# Design review: a minibinder against a bacterial DUF1697 domain-containing protein

The starting design is a 65-residue minibinder with five strands, and it has no reliably predicted placement on its target, a bacterial DUF1697 domain-containing protein. All structures and outcomes described here come from a predictive model rather than measurement, and real binding may differ.

Target sequence, possibly a single domain of the protein: MQQYIAFLRAINVGGRTVKMDFLRKHFEESGFSSVETMIASGNVIFETDSRDAEALERRIERDLQQLLGYAVATFIRTPSELANILANNPFTFDAPDSEESSLYIAFLPAAPGAEAMEGILASRTMGTELLVRDREIFCLFRKKMTESGFSGARLENAIGMPMTMRNINTVRKLAVRYAAPPTGETQ

Starting binder sequence: NSPNSLYKTIDRRTITPEQAEALKRRVTPFGETSSGTSFHYSGDIFYDLDKRGDSVLMTVRLRRQ

Folding the sequences together gives this model.
């Protein structure tokens, strides 16, 4: 059995509300085990025998679209991957954070190639820093997001891939609860 | 499938790890992968540094006008 965390993009948008218990039951009926939801209905923890993460994402997306009637982009990571993502956070705490600063992680389905990297570089704004590690973008907002000029939709368009964002504190809570300690840089 | 390149390749060569580290001190890091590729920029210049065993393949691109 392999444990995964599914990050569901925009599951409760446009006046649509999916209850956490309903979502958990759906995942159980889909053949996943040890299903939990955490913080909000957009974060689902489950176990399965499959190790094919890409196939799992496509299966979950198809099943959710059939269940809900709309697309829910799905990004899965293992607990170990979340620990490594946090260990590879490129932002130091040397600079003082204002109470308006926040750090988000954008999960991608694949690492950006050179052309997508050029698009990310071109999408930076005055109040936003974007740094890439593998298939994650670390997004630092030094001001309120509404004042930063950042648009997730514009970034998705520039890179040609969907993404979903989580506050780093959410990712930390998931890693603390489910992950083993980070493995470091030797791979 | 009509890709627009924002940057033109102006140099591509193998450099030493020491030369790559010296370059990194002069340019701004932007991204990296676990496969050993790192991305940097300075103004309109974009750098790919791709680790190849004991050497580094450097690709330098200039933003098109």
């Amino acid at each position: 059995m392999q444990q995964y965390i599914a990050f569901l993009r925009a599951i409760n948008v446009g006046g649509r509300t999916v209850k956490m218990d309903f979502l958990r039951k759906h995942f159980e009926e889909s053949g996943f085990s040890s299903v939990e939801t955490m913080i909000a209905s957009g974060n689902v923890i489950f176990e399965t025998d499959s190790r094919d993460a890409e196939a799992l994402e496509r299966r979950i997306e198809r099943d959710l679209q059939q269940l809900l009637g709309y697309a829910v982009a799905t990004f899965i990571r293992t607990p170990s991957e979340l620990a490594n993502i946090l260990a590879n956070n490129p932002f130091t705490f040397d600079a003082p954070d204002s109470e308006e600063s926040s750090l988000y992680i954008a999960f991608l389905p694949a690492a950006p190639g050179a052309e997508a990297m050029e698009g990310i570089l071109a999408s930076r704004t005055m109040g936003t820093e974007l740094l890439v590690r593998d298939r994650e973008i670390f997004c630092l907002f030094r001001k309120k997001m509404t004042e930063s000029g950042f648009s997730g939709a514009r970034l998705e368009n520039a890179i040609g891939m969907p993404m979903t964002m989580r506050n780093i504190n959410t990712v930390r809570k998931l890693a603390v609860r489910y992950a083993a300690p980070p493995t470091g840089e030797t791979q | 499938n009509s890709p627009n390149s924002l940057y033109k390749t102006i140099d591509r060569r193998t450099i030493t790890p020491e030369q790559a580290e010296a370059l990194k001190r002069r340019v701004t890091p932007f991204g990296e992968t676990s496969s050993g590729t790192s991305f940097h920029y300075s103004g309109d210049i974009f750098y790919d540094l791709d680790k190849r065993g004991d050497s580094v393949l450097m690709t330098v691109r200039l933003r098109r006008q």

Each variant is made from, and compared with, the best design so far, called the parent. Substitutions are always in the binder.

## The binder's N-terminal loop and sheet

Variant 1 makes P3→R in the N-terminal loop, where the proline has no assignable target partner. It is inferior to the parent by the score. Arginine frees the backbone and adds a positive charge, but the binder's position remains uncertain, so no contact explains the decline.

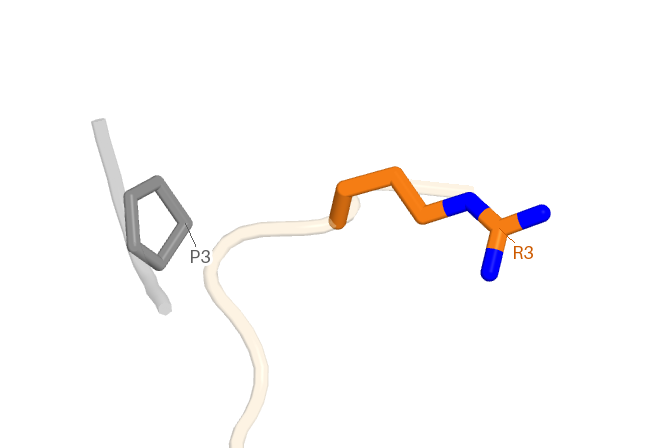
P3→R, with no target residue near enough to draw; close-ups show the old side chain in gray, the new one in orange and any target residues in blue. Throughout, dashed lines are the polar contacts of just the one model drawn; the text goes by what most predictions agree on, which may be fewer bonds.

Variant 2, Y7→P/D48→N, changes strands 1 and 4, at residues that also lack dependable contacts. Predicted binding is weaker, and the placement stays unresolved. Proline removes a backbone NH and often disrupts strands, which may matter here, though its effect cannot be separated from the loss of charge at position 48.

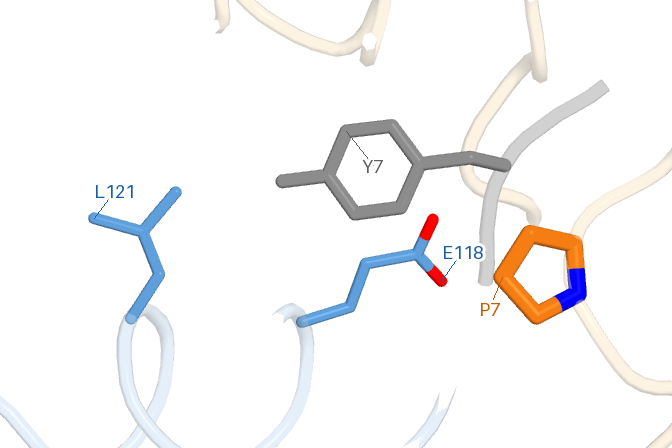
Y7→P, shown with target E118 and L121.

Variant 3, Y7→I/F39→L, exchanges aromatic residues on strands 1 and 3, neither with a known partner, for smaller aliphatic ones. The pair is predicted to weaken binding. No trustworthy arrangement emerges to show which substitution is responsible.

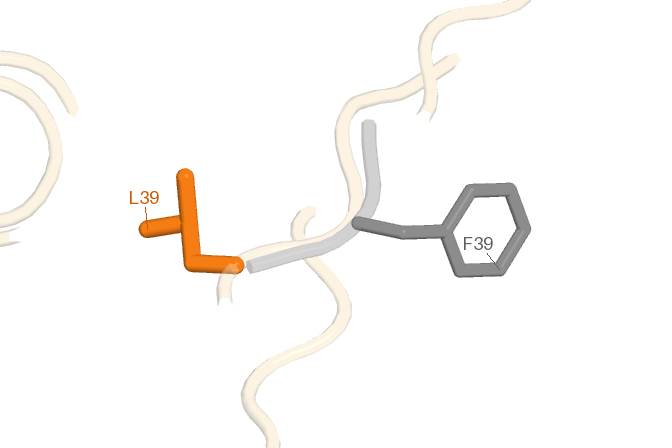
F39→L, with no target residue within drawing distance.

Variant 4 changes the same strand 1 tyrosine alone, with Y7→M. This is predicted to destabilize the complex, whose geometry is still undefined. Proline, isoleucine and methionine all lack the aromatic ring, so the ring may be useful, although only methionine is tested in isolation.

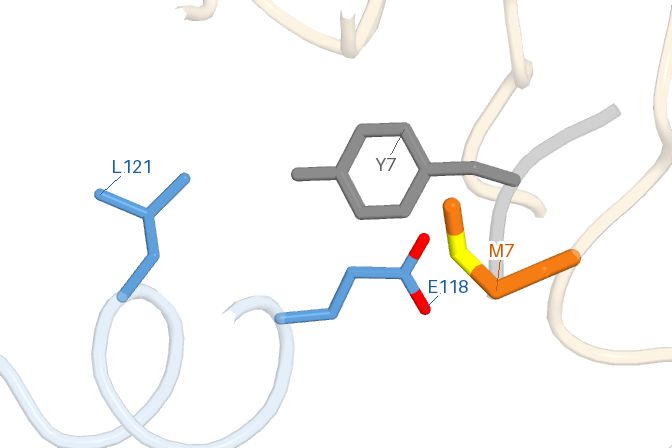
Y7→M beside target E118 and L121.

Variant 5, E32→D/F46→S, shortens an acidic side chain on strand 2 and replaces a ring on strand 4 with a small polar group. Neither original residue has an established contact. By the score the variant is inferior, and it offers no credible interface from which to read a cause.

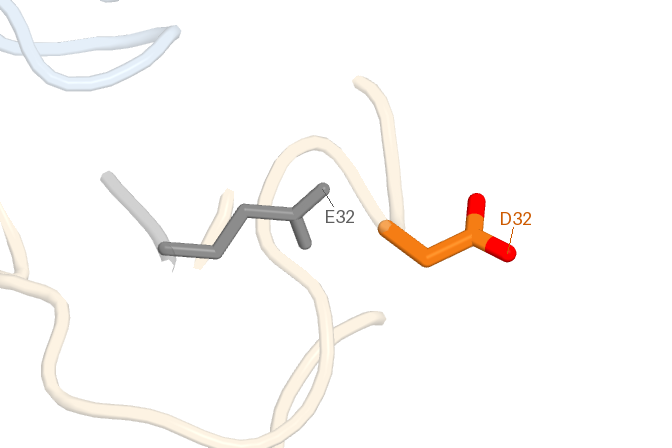
E32→D, with no target residue close enough to appear.

Variant 6 returns to the unpartnered loop proline with P3→V. Predicted binding is weaker, again without a settled position. Since a charged and a hydrophobic replacement both fall short, the backbone restraint of proline may be what counts.

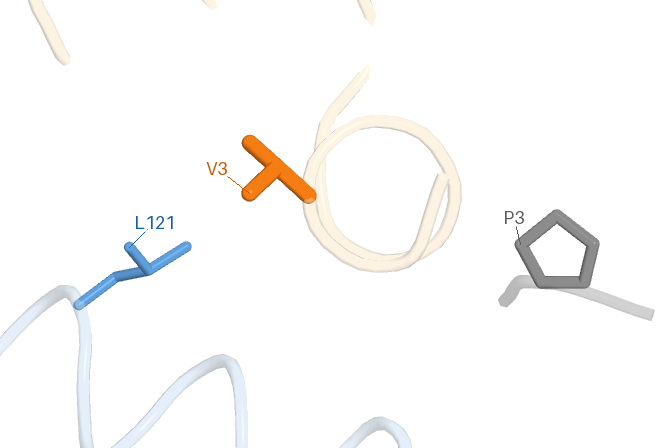
P3→V, shown with target L121.

Variant 7, E32→D/F46→G, repeats the shorter acid and removes the side chain at 46 entirely, with no parental contacts to go by. The combination is predicted to weaken binding, and the docking remains ambiguous. Glycine tends to destabilize strands, but E32→D is shared with variant 5 and could account for both results.

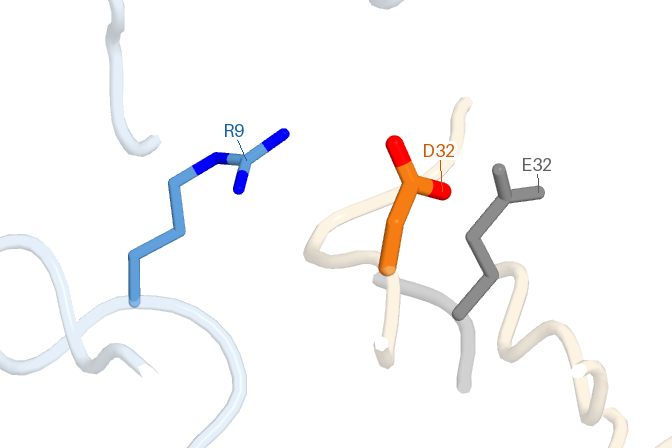
E32→D, shown with target R9.

Variant 8, Y41→W/F46→L, enlarges a ring on strand 3 and puts a branched aliphatic side chain on strand 4. The parent is still the starting design, so neither old residue has defined contacts. Predicted binding is far stronger, and this variant becomes the parent.

The binder now takes a definite position. Its W41 rests against target L121 and R124, while its L46 meets target E118 and L121. The broad indole and the leucine plausibly form a nonpolar cradle for L121 on the target helix, helped by the aliphatic stems of the nearby charged residues. The substitutions arrive together, so neither can take the credit alone.

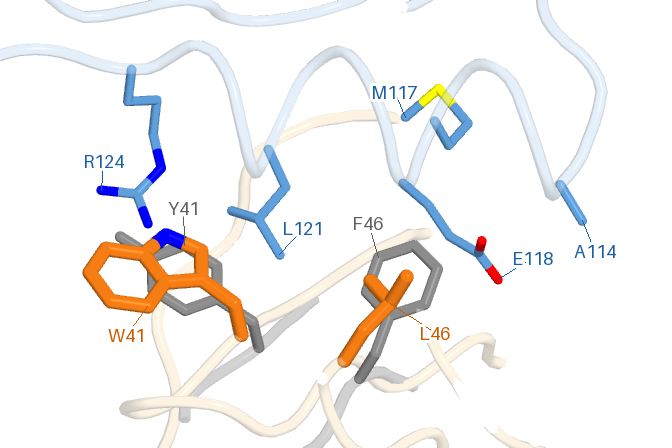
Y41→W/F46→L, with target A114, M117, E118, L121 and R124.

## Contacts along the target's strand and helix

Variant 9 is P29→E/S34→R. In the parent, P29 on strand 2 only grazes target L131, while the loop residue S34 hydrogen-bonds to target D134 through both backbone and side chain. The variant is far inferior by the score and is set aside.

The binder no longer has a reliable placement. Arginine might seem a natural partner for aspartate, but the short serine probably supplies a geometry that a long side chain cannot reproduce. Replacing the proline could also disturb strand 2.

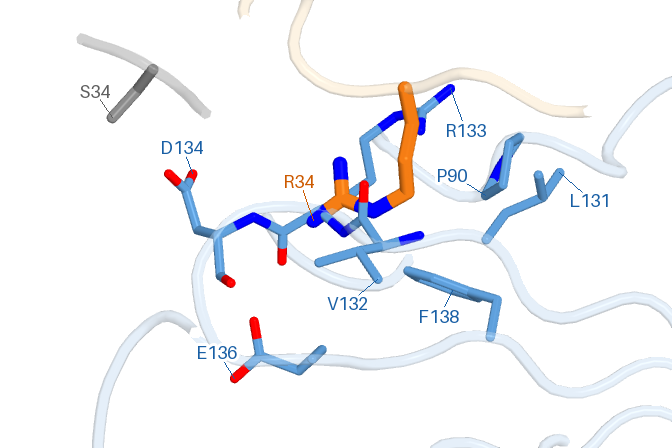
S34→R, with target residues including L131, V132, R133 and D134.

Variant 10 makes L6→R/L46→Y. Binder L6 lies against target E118 and forms a backbone hydrogen bond to it, and binder L46 touches E118 and L121. These substitutions are predicted to destabilize the complex greatly, and the parent is kept.

The docking becomes uncertain despite the added positive charge near an acid. Tyrosine may be too bulky or polar for the space that leucine fills, which would fit the poorly defined complex with the original phenylalanine. The change at position 6 may equally be responsible.

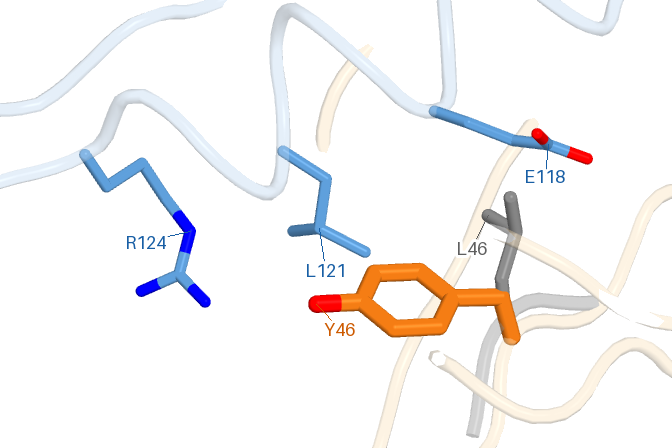
L46→Y, with target E118, L121 and R124.

Variant 11, S2→H/W41→D, replaces a serine that hydrogen-bonds to target E115 and the tryptophan that covers target L121 and R124. Predicted binding is much weaker, so neither change is retained.

No dependable interface survives. Aspartate could in principle pair with R124, but it gives up the nonpolar surface over L121 and is poorly suited to strands. That seems the likelier cause, although S2→H is not tested separately.

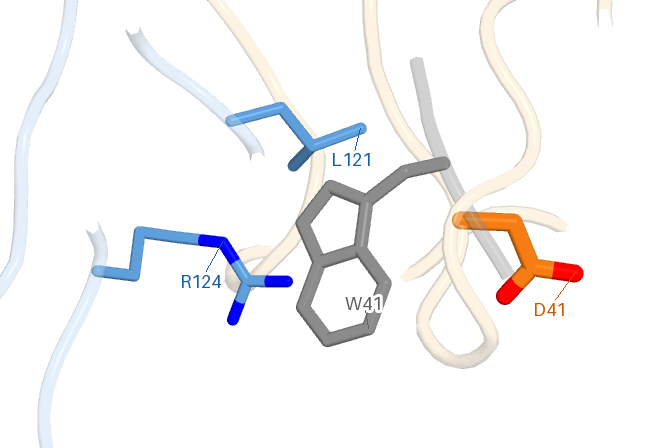
W41→D, with target L121 and R124.

## Binder strand 5 and the surroundings of target M117

Variant 12 makes L62→R on strand 5, where the leucine has no persistent contact with the target. The modelled interface improves, and the substitution is carried forward.

R62 makes no lasting contact either. Its binder neighbor R61, however, now hydrogen-bonds to the backbone of target A114 and leans on target E118. The benefit therefore appears indirect, perhaps because a charged residue at 62 alters how the end of the strand sits.

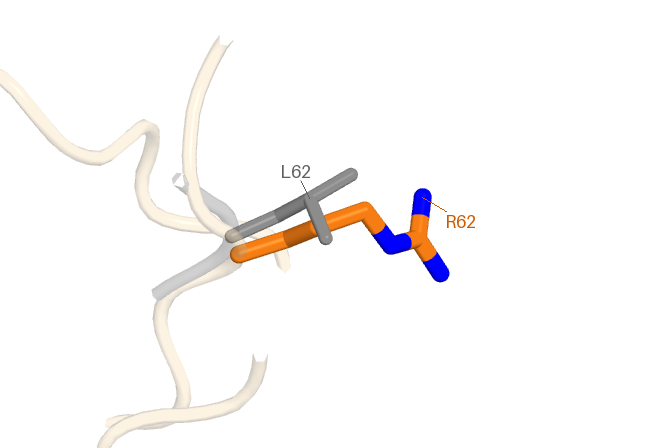
L62→R, with no target residue near enough to be shown.

Variant 13, F30→M/G31→A, alters adjacent residues on strand 2. Binder F30 sits against target M117 and L121 and shares a main-chain hydrogen bond with target V132. Binder G31 lightly brushes M117, V132 and R133. The modelled interface deteriorates sharply, and the parent stands.

M30 keeps the contacts of the phenylalanine and adds target I120, while A31 presses on M117 and V132. Binder Y7 and F39 gain contact with target L121 and A114 respectively, and binder R61 loses its hold on A114 and E118. These mostly added contacts do not readily explain so large a decline. The new methyl group at 31 may crowd the strand pairing, or flexible methionine may fill its site less well.

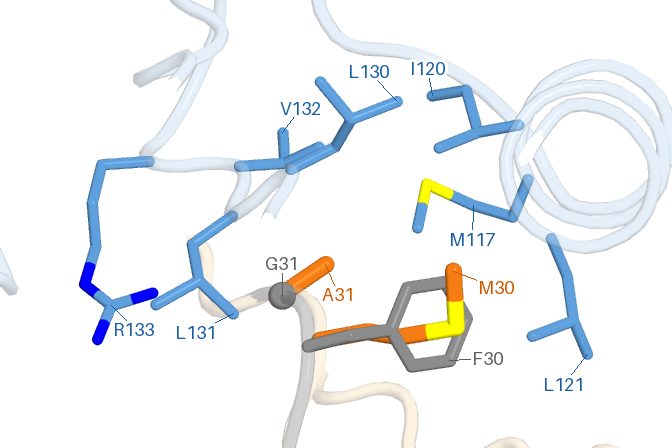
F30→M/G31→A, with target residues including M117, I120, L121 and V132.

Variant 14 is F39→W/D48→E. Binder F39 on strand 3 contacts target M117, and binder D48 on strand 4 just reaches target A114. The variant is superior by the score and becomes the parent.

W39 spans both A114 and M117, whereas E48 remains marginal. Wider coverage of this nonpolar patch is a reasonable explanation, though the two substitutions are not separated. Binder R61 again loses its contacts with A114 and E118, which suggests that this loss alone does not explain variant 13.

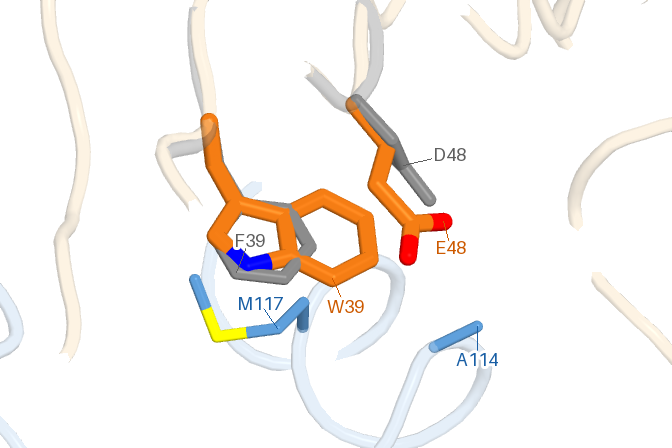
F39→W/D48→E, with target A114 and M117.

Variant 15 makes S5→T in the N-terminal loop, where the serine skims target E115 and E118. Predicted binding is essentially unchanged, and the parent keeps its serine. Threonine makes fuller contact with E115, but an extra methyl group beside a charged side chain probably offers little.

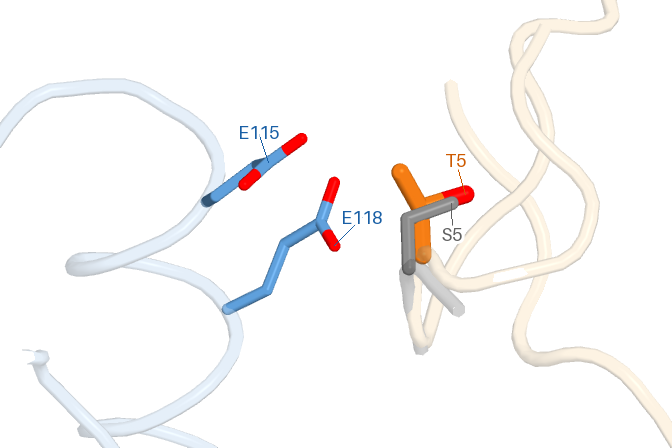
S5→T, with target E115 and E118.

Variant 16 makes F30→L alone, replacing the ring that lies against target M117 and L121 at a position whose backbone pairs with target V132. The substitution is predicted to strengthen binding and is kept.

L30 preserves all of those interactions, and binder Y7 gains contact with target L121. A compact, branched side chain may let the sheet settle more comfortably against the helix. Y7 gains the same contact in variant 13, so that contact is no guarantee of improvement. Position 30 evidently needs no ring in the model, but whether methionine or the neighboring alanine causes the earlier decline remains open.

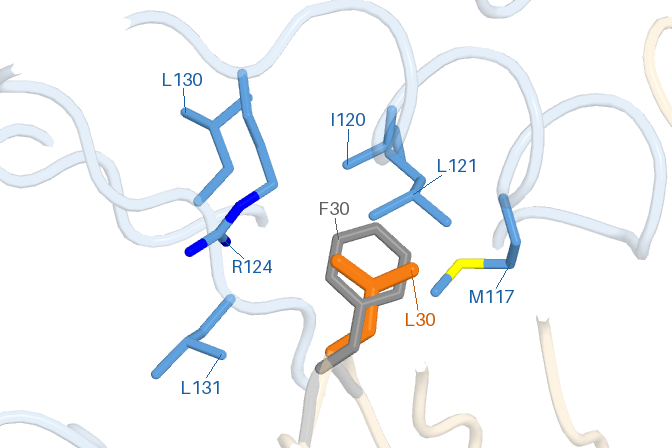
F30→L, with target M117, I120, L121, R124, L130 and L131.

## The interface as a whole

Variant 16 is the best design overall and is far superior to the starting design by the score. It carries F30→L/F39→W/Y41→W/F46→L/D48→E/L62→R, and its interface is predicted with confidence.

Final binder sequence: NSPNSLYKTIDRRTITPEQAEALKRRVTPLGETSSGTSWHWSGDILYELDKRGDSVLMTVRRRRQ

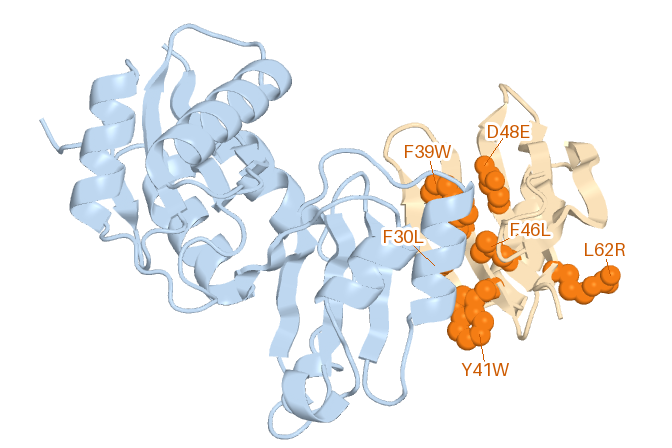
The whole final complex, with the target in pale blue, the binder in pale orange and the side chains that differ from the start as orange spheres.

The predictions favor a binder that covers the target helix around M117 and L121 with closely fitted nonpolar side chains. Binder L30 touches both residues, W39 covers M117, W41 lies over L121 and R124, and L46 meets E118 and L121. Tryptophan is favored at 39 and 41 and leucine at 30 and 46, so the best size depends on the site. Of these four choices, only L30 is supported by a single substitution.

Polar contacts flank this patch. On one side, the binder backbone at L30 and E32 pairs with the target backbone at V132, and E32 also pairs with D134. The E32 side chain forms a salt bridge with target R133, and binder S34 hydrogen-bonds to D134. On the other side, target E118 takes hydrogen bonds from the backbone of binder L6 and Y7 and forms a salt bridge with binder R61, while binder S5 rests on target E115. The predictions support keeping these residues, along with P3 and R62, whose benefits seem indirect.

They disfavor replacing binder P3 or Y7, though that evidence comes from designs without a settled placement. They also argue against trading fitted contacts for apparent charge complementarity, since the variants with arginine at 6 or 34, or aspartate at 41, all lose their defined position. Tyrosine at 46 and the M30/A31 combination are likewise best avoided, with the caution that each of these charge and shape warnings rests on paired substitutions.